# Fitting a minibinder to a bacterial SnoaL-like protein

The surface covered by this binder had three parts: an exposed strand edge, a neighbouring helix rich in polar and charged side chains, and the loops around them. It belonged to a bacterial SnoaL-like domain-containing protein. All structures and binding outcomes described here were computed, and none was measured in an experiment.

Target sequence: MKNSAKTVVEKMFSAFSSGDVEKFVATVSNDTVWIYHGTQIIPAGTFEKKEGVRTFFTNILERTEIINFEPQQYIVEGNMVVVLGREHQKVKRSGRELKQKWVQIYTVENDLITKMEEFATSEEVE

Starting binder, 91 residues: SEEELEEDNKTVIKIVEELEDEVFRAKEKGAKKIDFKALKRRVLKKYAGKIKRAKVRIVVRGGRLIVSYFEGDDAVARFAFDVSDFDDLLN

Modelled complex:
Amino acid sequence: MKNSAKTVVEKMFSAFSSGDVEKFVATVSNDTVWIYHGTQIIPAGTFEKKEGVRTFFTNILERTEIINFEPQQYIVEGNMVVVLGREHQKVKRSGRELKQKWVQIYTVENDLITKMEEFATSEEVE
Amino acid sequence: SEEELEEDNKTVIKIVEELEDEVFRAKEKGAKKIDFKALKRRVLKKYAGKIKRAKVRIVVRGGRLIVSYFEGDDAVARFAFDVSDFDDLLN
């Protein structure tokens, strides 16, 4: 174990920004659990194992254009990383744009993400 | 195969997107009821031939429309829509 929990999360964000699904999936453990609690506009989702996380990212890539994805503040305690941030996205099918503030909570074990939980606001822009 | 799983993944995403569109359109029209049984049947029938290995389950429970994607017995992804504003149009 050579990487801090924050470094592992930043590696995941880098893969996310590059759109590299295989690199993204490589940041999670085999039995990872990813939970997005949803908003009134975006459905909740639970994604388990590497294949569930692949579905999570593929859903984003297929359905949205990320205009801005902005981790802003990191709070680290042991193997847990809490990230506060913002996101601006456009839904490809409808052209609707959304701005969200979010909190993402990561648990990291053995240099891999074993859990993610996300809470977000619903803010539709014109 | 991995190719089949990738195709199933994309098909599940299309199912979710279509269900989202139906709920959104109902909200725009001010509908108070949705026939979830008919919606589920229509969407599953439309994609029936495109699912190779996965199983997809659509249920309405506790004010949520839930789409579950399974590999074998493992639910690898679940999507949940808030539909608490609508009554289910049941017999």

In the starting model, the binder's third strand paired with the target's strand edge, while its first helix lay across the target's helix and reached the target's loop residue Arg93. Each step mutated the parent sequence, meaning the best design up to that point.

## Step 1: Ile13Ser/Arg78Ser

Ile13, in the binder's first helix, rested against target Thr58, Asn59, Glu62 and Arg63. Arg78, in its third strand, made a backbone hydrogen bond to target Thr46 and a salt bridge to Glu48. Judged against the parent sequence, the pair conferred no real change in predicted binding and was not kept.

Ser13 hydrogen-bonded to target Asn59 and still touched Glu62, while Ser78 retained only the backbone bond. The new polar contact may have offset what was lost.

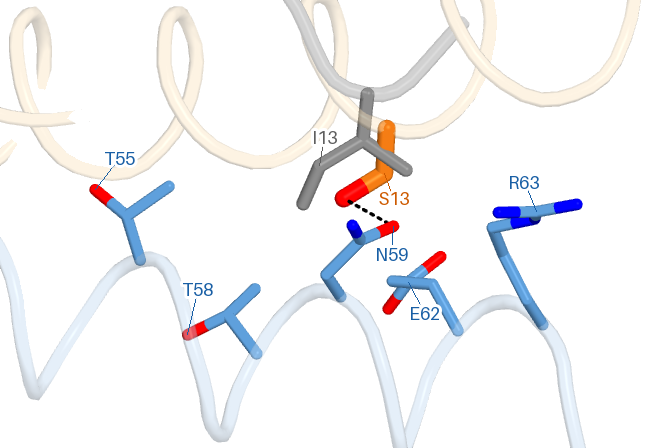
Ile13Ser with target Thr55, Thr58, Asn59, Glu62 and Arg63, showing the old side chain in gray, the new in orange and target residues in blue. Dashes in these pictures mark polar contacts in a single prediction; the text goes by what most predictions agree on, which may be fewer bonds.

## Step 2: Glu17Met

Glu17, one helical turn beyond Ile13, touched target Arg63 and formed a salt bridge with Arg93. The predicted outcome of Glu17Met was a gain in binding, and this variant became the parent sequence.

Met17 lay against both arginines and made a hydrogen bond to Arg93 involving backbone atoms. Exposed salt bridges often contribute little, and flexible methionine may have done better by fitting along the arginines' hydrocarbon stems.

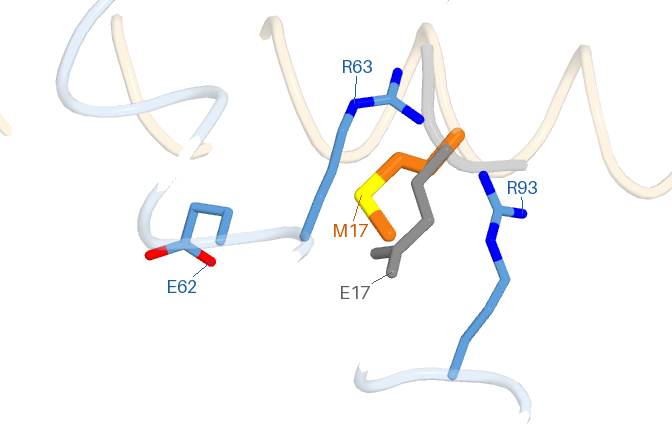
Glu17Met with target Glu62, Arg63 and Arg93.

## Step 3: Met17Trp

Tryptophan replaced the new methionine beside target Arg63 and Arg93. Taken alone, this mutation was predicted to leave the binder holding far less tightly, so Met17 stayed.

Trp17 touched target Glu62 and Arg63 but not Arg93, and binder Ile13 lost contact with Glu62. The rigid ring probably could not settle where methionine had.

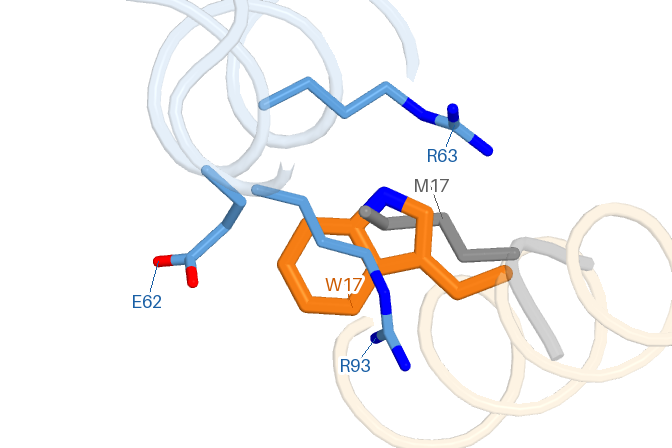
Met17Trp with target Glu62, Arg63 and Arg93.

## Step 4: Ala77Asn

Ala77, on the binder's pairing strand, nestled against target Phe47 and Thr55. With asparagine swapped in, the design ended up a far weaker binder in the prediction and was dropped.

The variant could not be placed reliably on the target. A plausible reading is that a space suited to a methyl group could not accommodate a larger, polar amide.

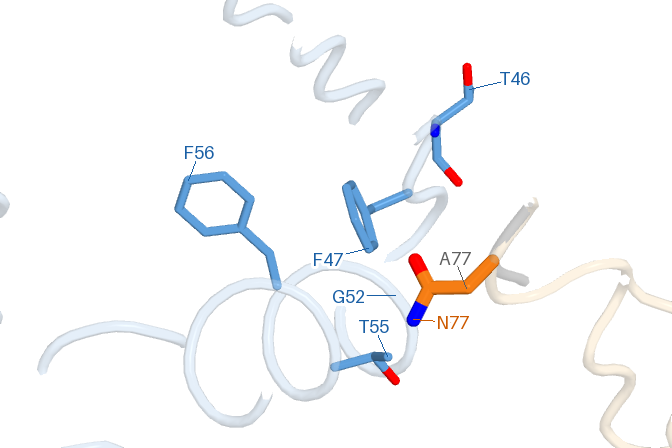
Ala77Asn laid onto the parent's pose, with target Thr46, Phe47, Gly52, Thr55 and Phe56.

## Step 5: Met17Arg/Arg78Asp

This step changed Met17, which met target Arg63 and Arg93, and Arg78, whose backbone paired with target Thr46. Relative to the parent sequence, it conferred greatly diminished predicted binding and was discarded.

No dependable bound arrangement emerged. Charge repulsion was possible at both sites, with Arg17 near the target's arginines and Asp78 near its Glu48, but their effects could not be separated.

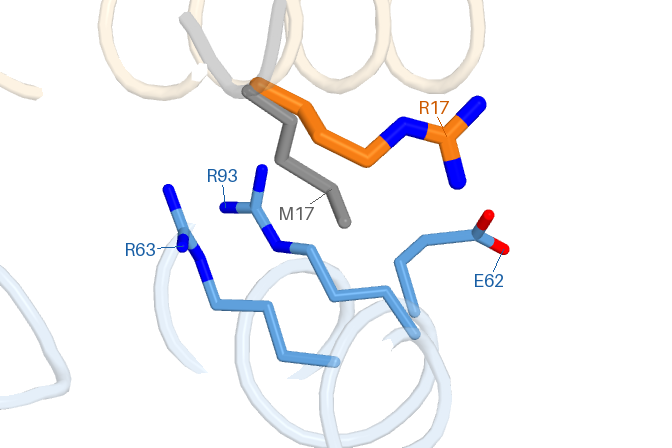
Met17Arg laid onto the parent's pose, with target Glu62, Arg63 and Arg93.

## Step 6: Asn9Val

Asn9, early in the binder's first helix, hydrogen-bonded to target Thr55 and Thr58. The computed outcome of Asn9Val was a large loss of binding, so asparagine remained.

The binder's position became uncertain. Valine's side chain cannot hydrogen-bond to threonine hydroxyls, and its branching near the backbone suits helices poorly. Either could have contributed.

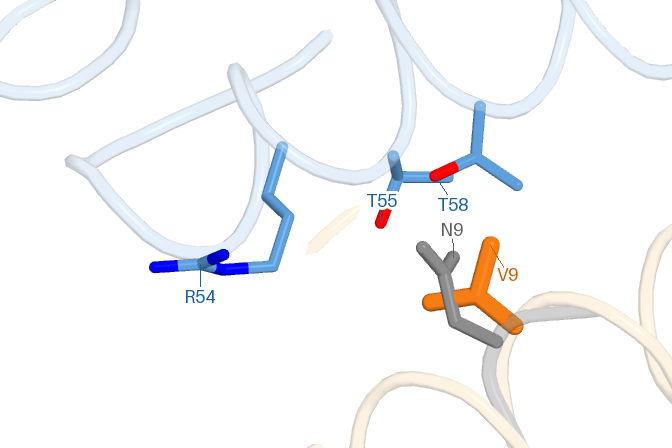
Asn9Val laid onto the parent's pose, with target Arg54, Thr55 and Thr58.

## Step 7: Ile13Leu/Arg78Asn

In the parent sequence, Ile13 touched target Thr58, Asn59 and Glu62, and Arg78 paired with target Thr46. The Ile13Leu/Arg78Asn variant was expected to bind much less tightly and was set aside.

Asn78 kept the backbone bond, but Leu13 no longer reached Glu62. Binder Met17 also lost target Arg93, and binder Glu20 lost target Pro43. This suggested a shifted helix, although neither mutation could be singled out.

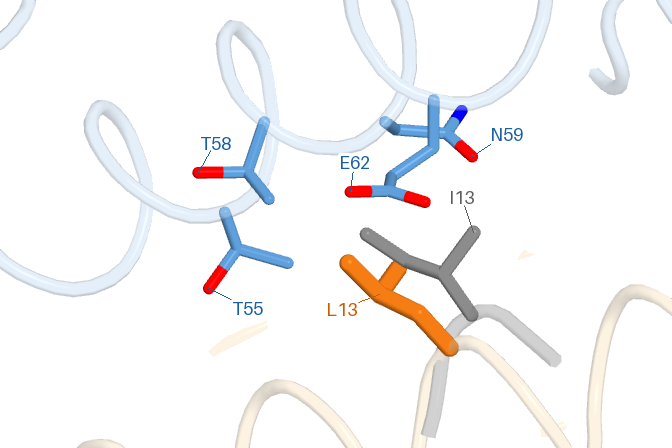
Ile13Leu with target Thr55, Thr58, Asn59 and Glu62.

## Step 8: Asn9Ala/Met17Trp

Asn9 bonded to target Thr55 and Thr58, while Met17 engaged target Arg63 and Arg93. Swapping in alanine and tryptophan gave a far weaker modelled binder, which was not retained.

Ala9 touched only Thr58, without hydrogen bonding. Trp17 reached both arginines but lacked the bond to Arg93. Because tryptophan alone had already been very costly, alanine's share was unclear.

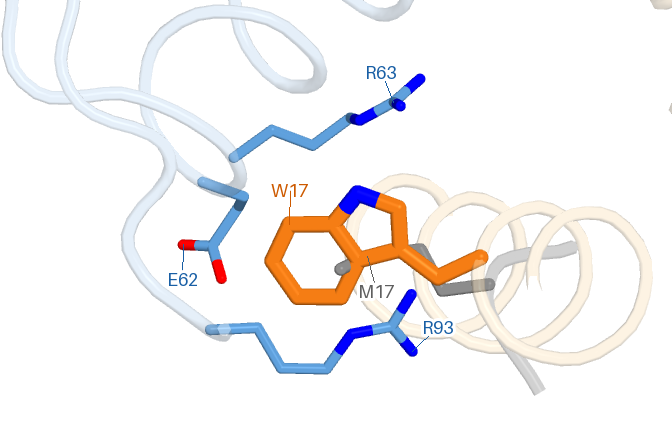
Met17Trp with target Glu62, Arg63 and Arg93.

## Step 9: Arg78Tyr

Arg78, the backbone partner of target Thr46, was now mutated by itself. Judged against the parent sequence, tyrosine conferred diminished predicted binding, and arginine stayed.

Tyr78 preserved the pairing and leaned on Thr46, but binder Ala77 lost contact with target Thr55. The ring may have gained its contact at its neighbour's expense.

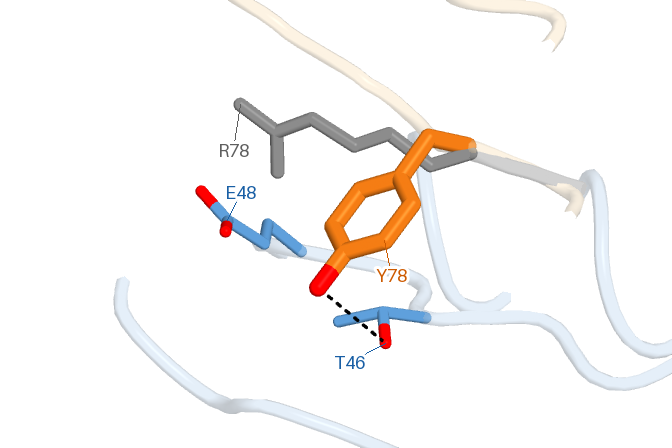
Arg78Tyr with target Thr46 and Glu48.

## Step 10: Lys10Arg/Val76Met

Lys10, on the binder's first helix, only grazed target Thr58 and Glu62. Val76, on its pairing strand, shared a backbone hydrogen bond with target Glu48. The predicted outcome was a loss of binding, and neither mutation was kept.

Arg10 remained peripheral. Met76 held the backbone bond and touched target Glu51, which gained contact with binder Leu5 and lost it with binder Glu71. These changes did not clearly explain the loss.

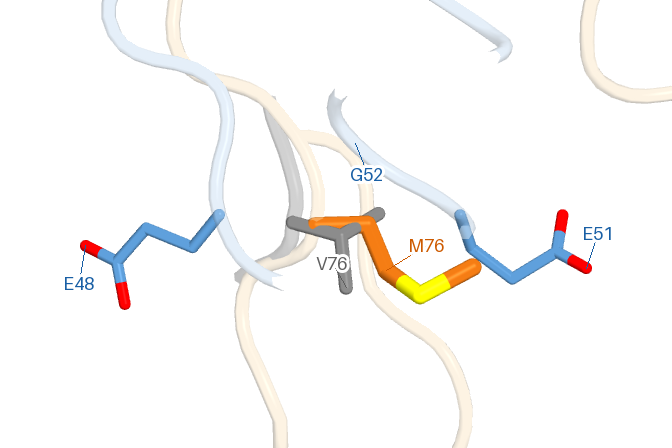
Val76Met with target Glu48, Glu51 and Gly52.

## Step 11: Val76Asp

The same valine, opposite target Glu48, became aspartate. On its own, Val76Asp was predicted to make binding less tight, so the parent sequence stood.

Asp76 kept the pairing, formed a salt bridge with target Lys49 and touched Glu51. Nearby negative charges may have outweighed that bridge. Valine also favors strands more than aspartate or methionine does, which would fit both results here.

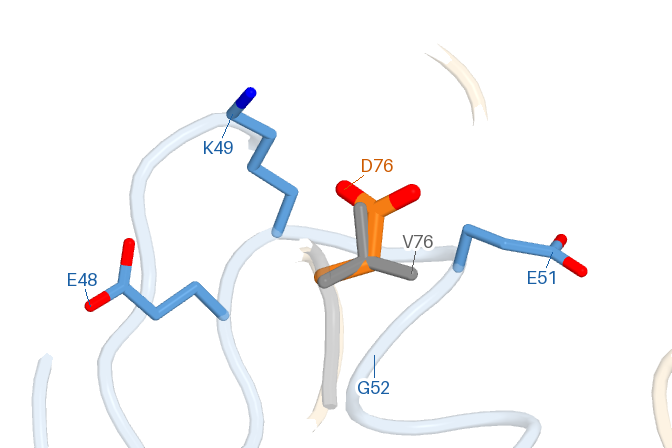
Val76Asp with target Glu48, Lys49, Glu51 and Gly52.

## Step 12: Ile13Ser/Ala77Tyr

Ile13 lay on target Thr58, Asn59 and Glu62, and Ala77 on target Phe47 and Thr55. With serine and tyrosine in their places, the binder ended up far weaker by computation and was rejected.

The model offered no trustworthy placement. Since Ile13Ser had been tolerated in a different combination, crowding by Tyr77 was the likelier cause, consistent with Ala77Asn.

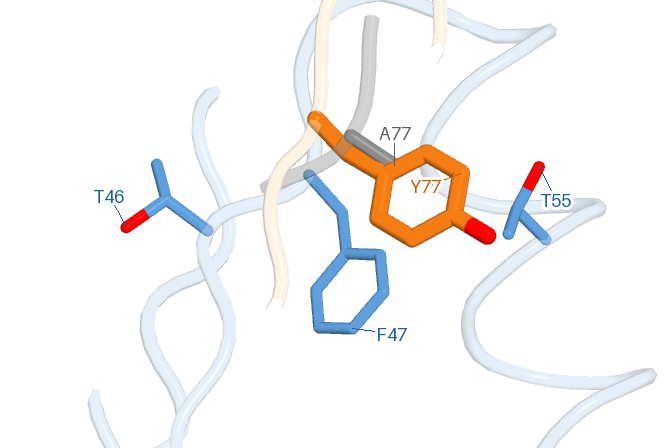
Ala77Tyr laid onto the parent's pose, with target Thr46, Phe47 and Thr55.

## Step 13: Met17Tyr/Ala80Val

Met17 contacted target Arg63 and Arg93, and Ala80 extended the strand pairing to target Ala44. Compared with the parent sequence, these mutations conferred sharply diminished predicted binding and were dropped.

Val80 kept its backbone bond. Tyr17 touched both arginines without the hydrogen bond to Arg93, and binder Ile13 lost target Glu62. The resemblance to tryptophan suggested that rings fitted poorly here, though valine could have contributed.

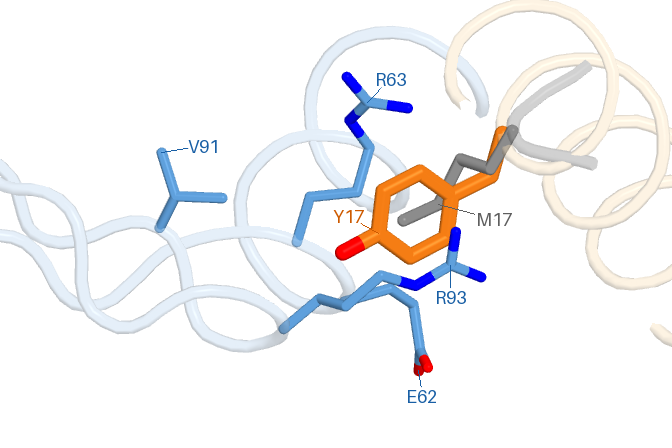
Met17Tyr with target Glu62, Arg63, Val91 and Arg93.

## Step 14: Ala75Gly

Ala75, near the start of the binder's pairing strand, merely brushed target Glu48. The computed outcome of Ala75Gly was no real change in binding, and alanine was retained.

Gly75 was equally marginal to the interface, so the methyl group probably contributed little.

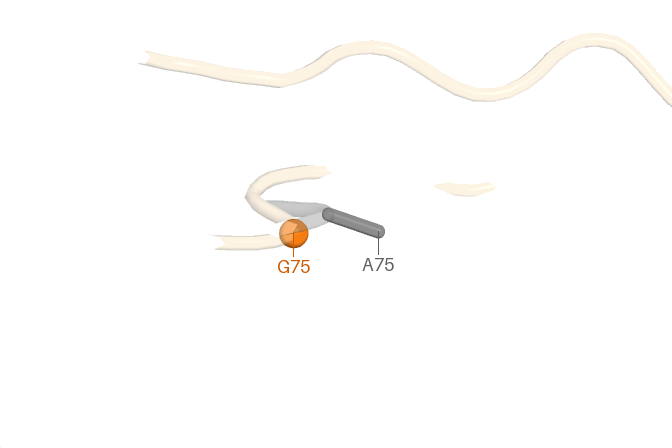
Ala75Gly, with no target residue near enough to be drawn.

## Step 15: Ala54Pro/Glu71Phe

Ala54 sat in a binder loop with no lasting target contact. Glu71, on the binder's second strand, lay against the likewise negative target Glu51. The double variant was predicted to bind more tightly and became the parent sequence.

Phe71 touched Glu51 without the repulsion, and Pro54 stayed off the interface. Binder Glu2, Val76 and Phe79 gained contacts with target Glu22, Gly52 and Asn59, respectively. Charge relief was a plausible cause, but proline might also have stiffened its loop.

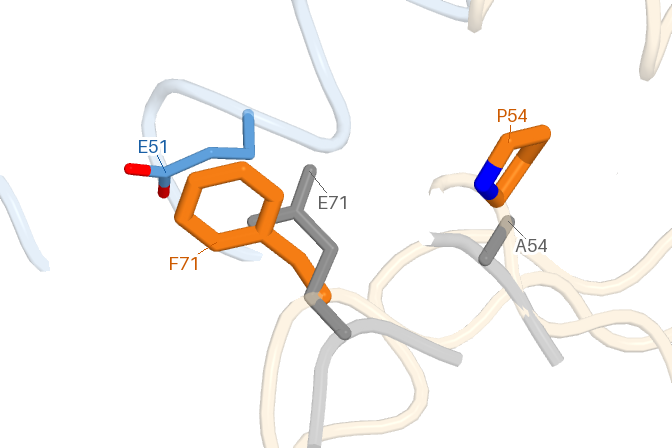
Glu71Phe and Ala54Pro, with target Glu51.

## Step 16: Phe71Val

The new Phe71 rested on target Glu51. With valine swapped in, the design was predicted to bind much like the parent sequence, which was kept.

Val71 still touched Glu51, although binder Glu2 lost target Glu22 and binder Ile13 lost target Thr58. An aromatic ring therefore seemed unnecessary at this position.

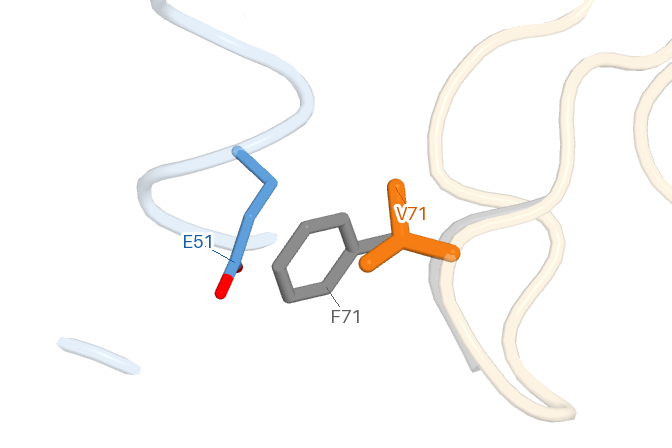
Phe71Val with target Glu51.

## The final design and what the target favors

The best design carried Glu17Met/Ala54Pro/Glu71Phe. It was predicted to bind far better than the starting design, with a confidently modelled interface.

Final sequence: SEEELEEDNKTVIKIVMELEDEVFRAKEKGAKKIDFKALKRRVLKKYAGKIKRPKVRIVVRGGRLIVSYFFGDDAVARFAFDVSDFDDLLN

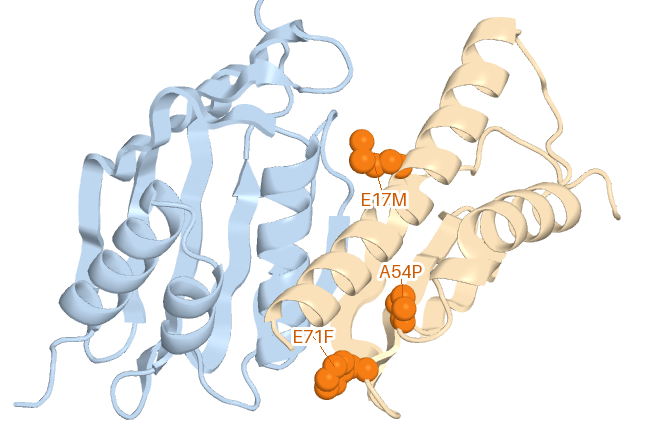
The whole final complex, with the target pale blue, the binder pale orange and the side chains changed by Glu17Met/Ala54Pro/Glu71Phe as orange spheres.

Along the strand edge, the predictions favored backbone pairing of binder Val76, Arg78 and Ala80 with target Glu48, Thr46 and Ala44. Between these, a small Ala77 and the aromatic Phe79 covered target Phe47 and Thr55. Aspartate at 76, tyrosine at 78 and larger residues at 77 were disfavored.

On the binder's helix, the predictions favored a hydrogen-bonding Asn9 near target Thr55 and a flexible, nonpolar Met17 against target Arg63 and Arg93, with Ile13 packed between those sites. Every variant with a ring or a positive charge at 17 fared far worse, although only tryptophan was tested alone.

Opposite target Glu51, phenylalanine and valine served about equally at binder position 71. Here the predictions appeared to favor an uncharged side chain, with negative charge kept away from that glutamate.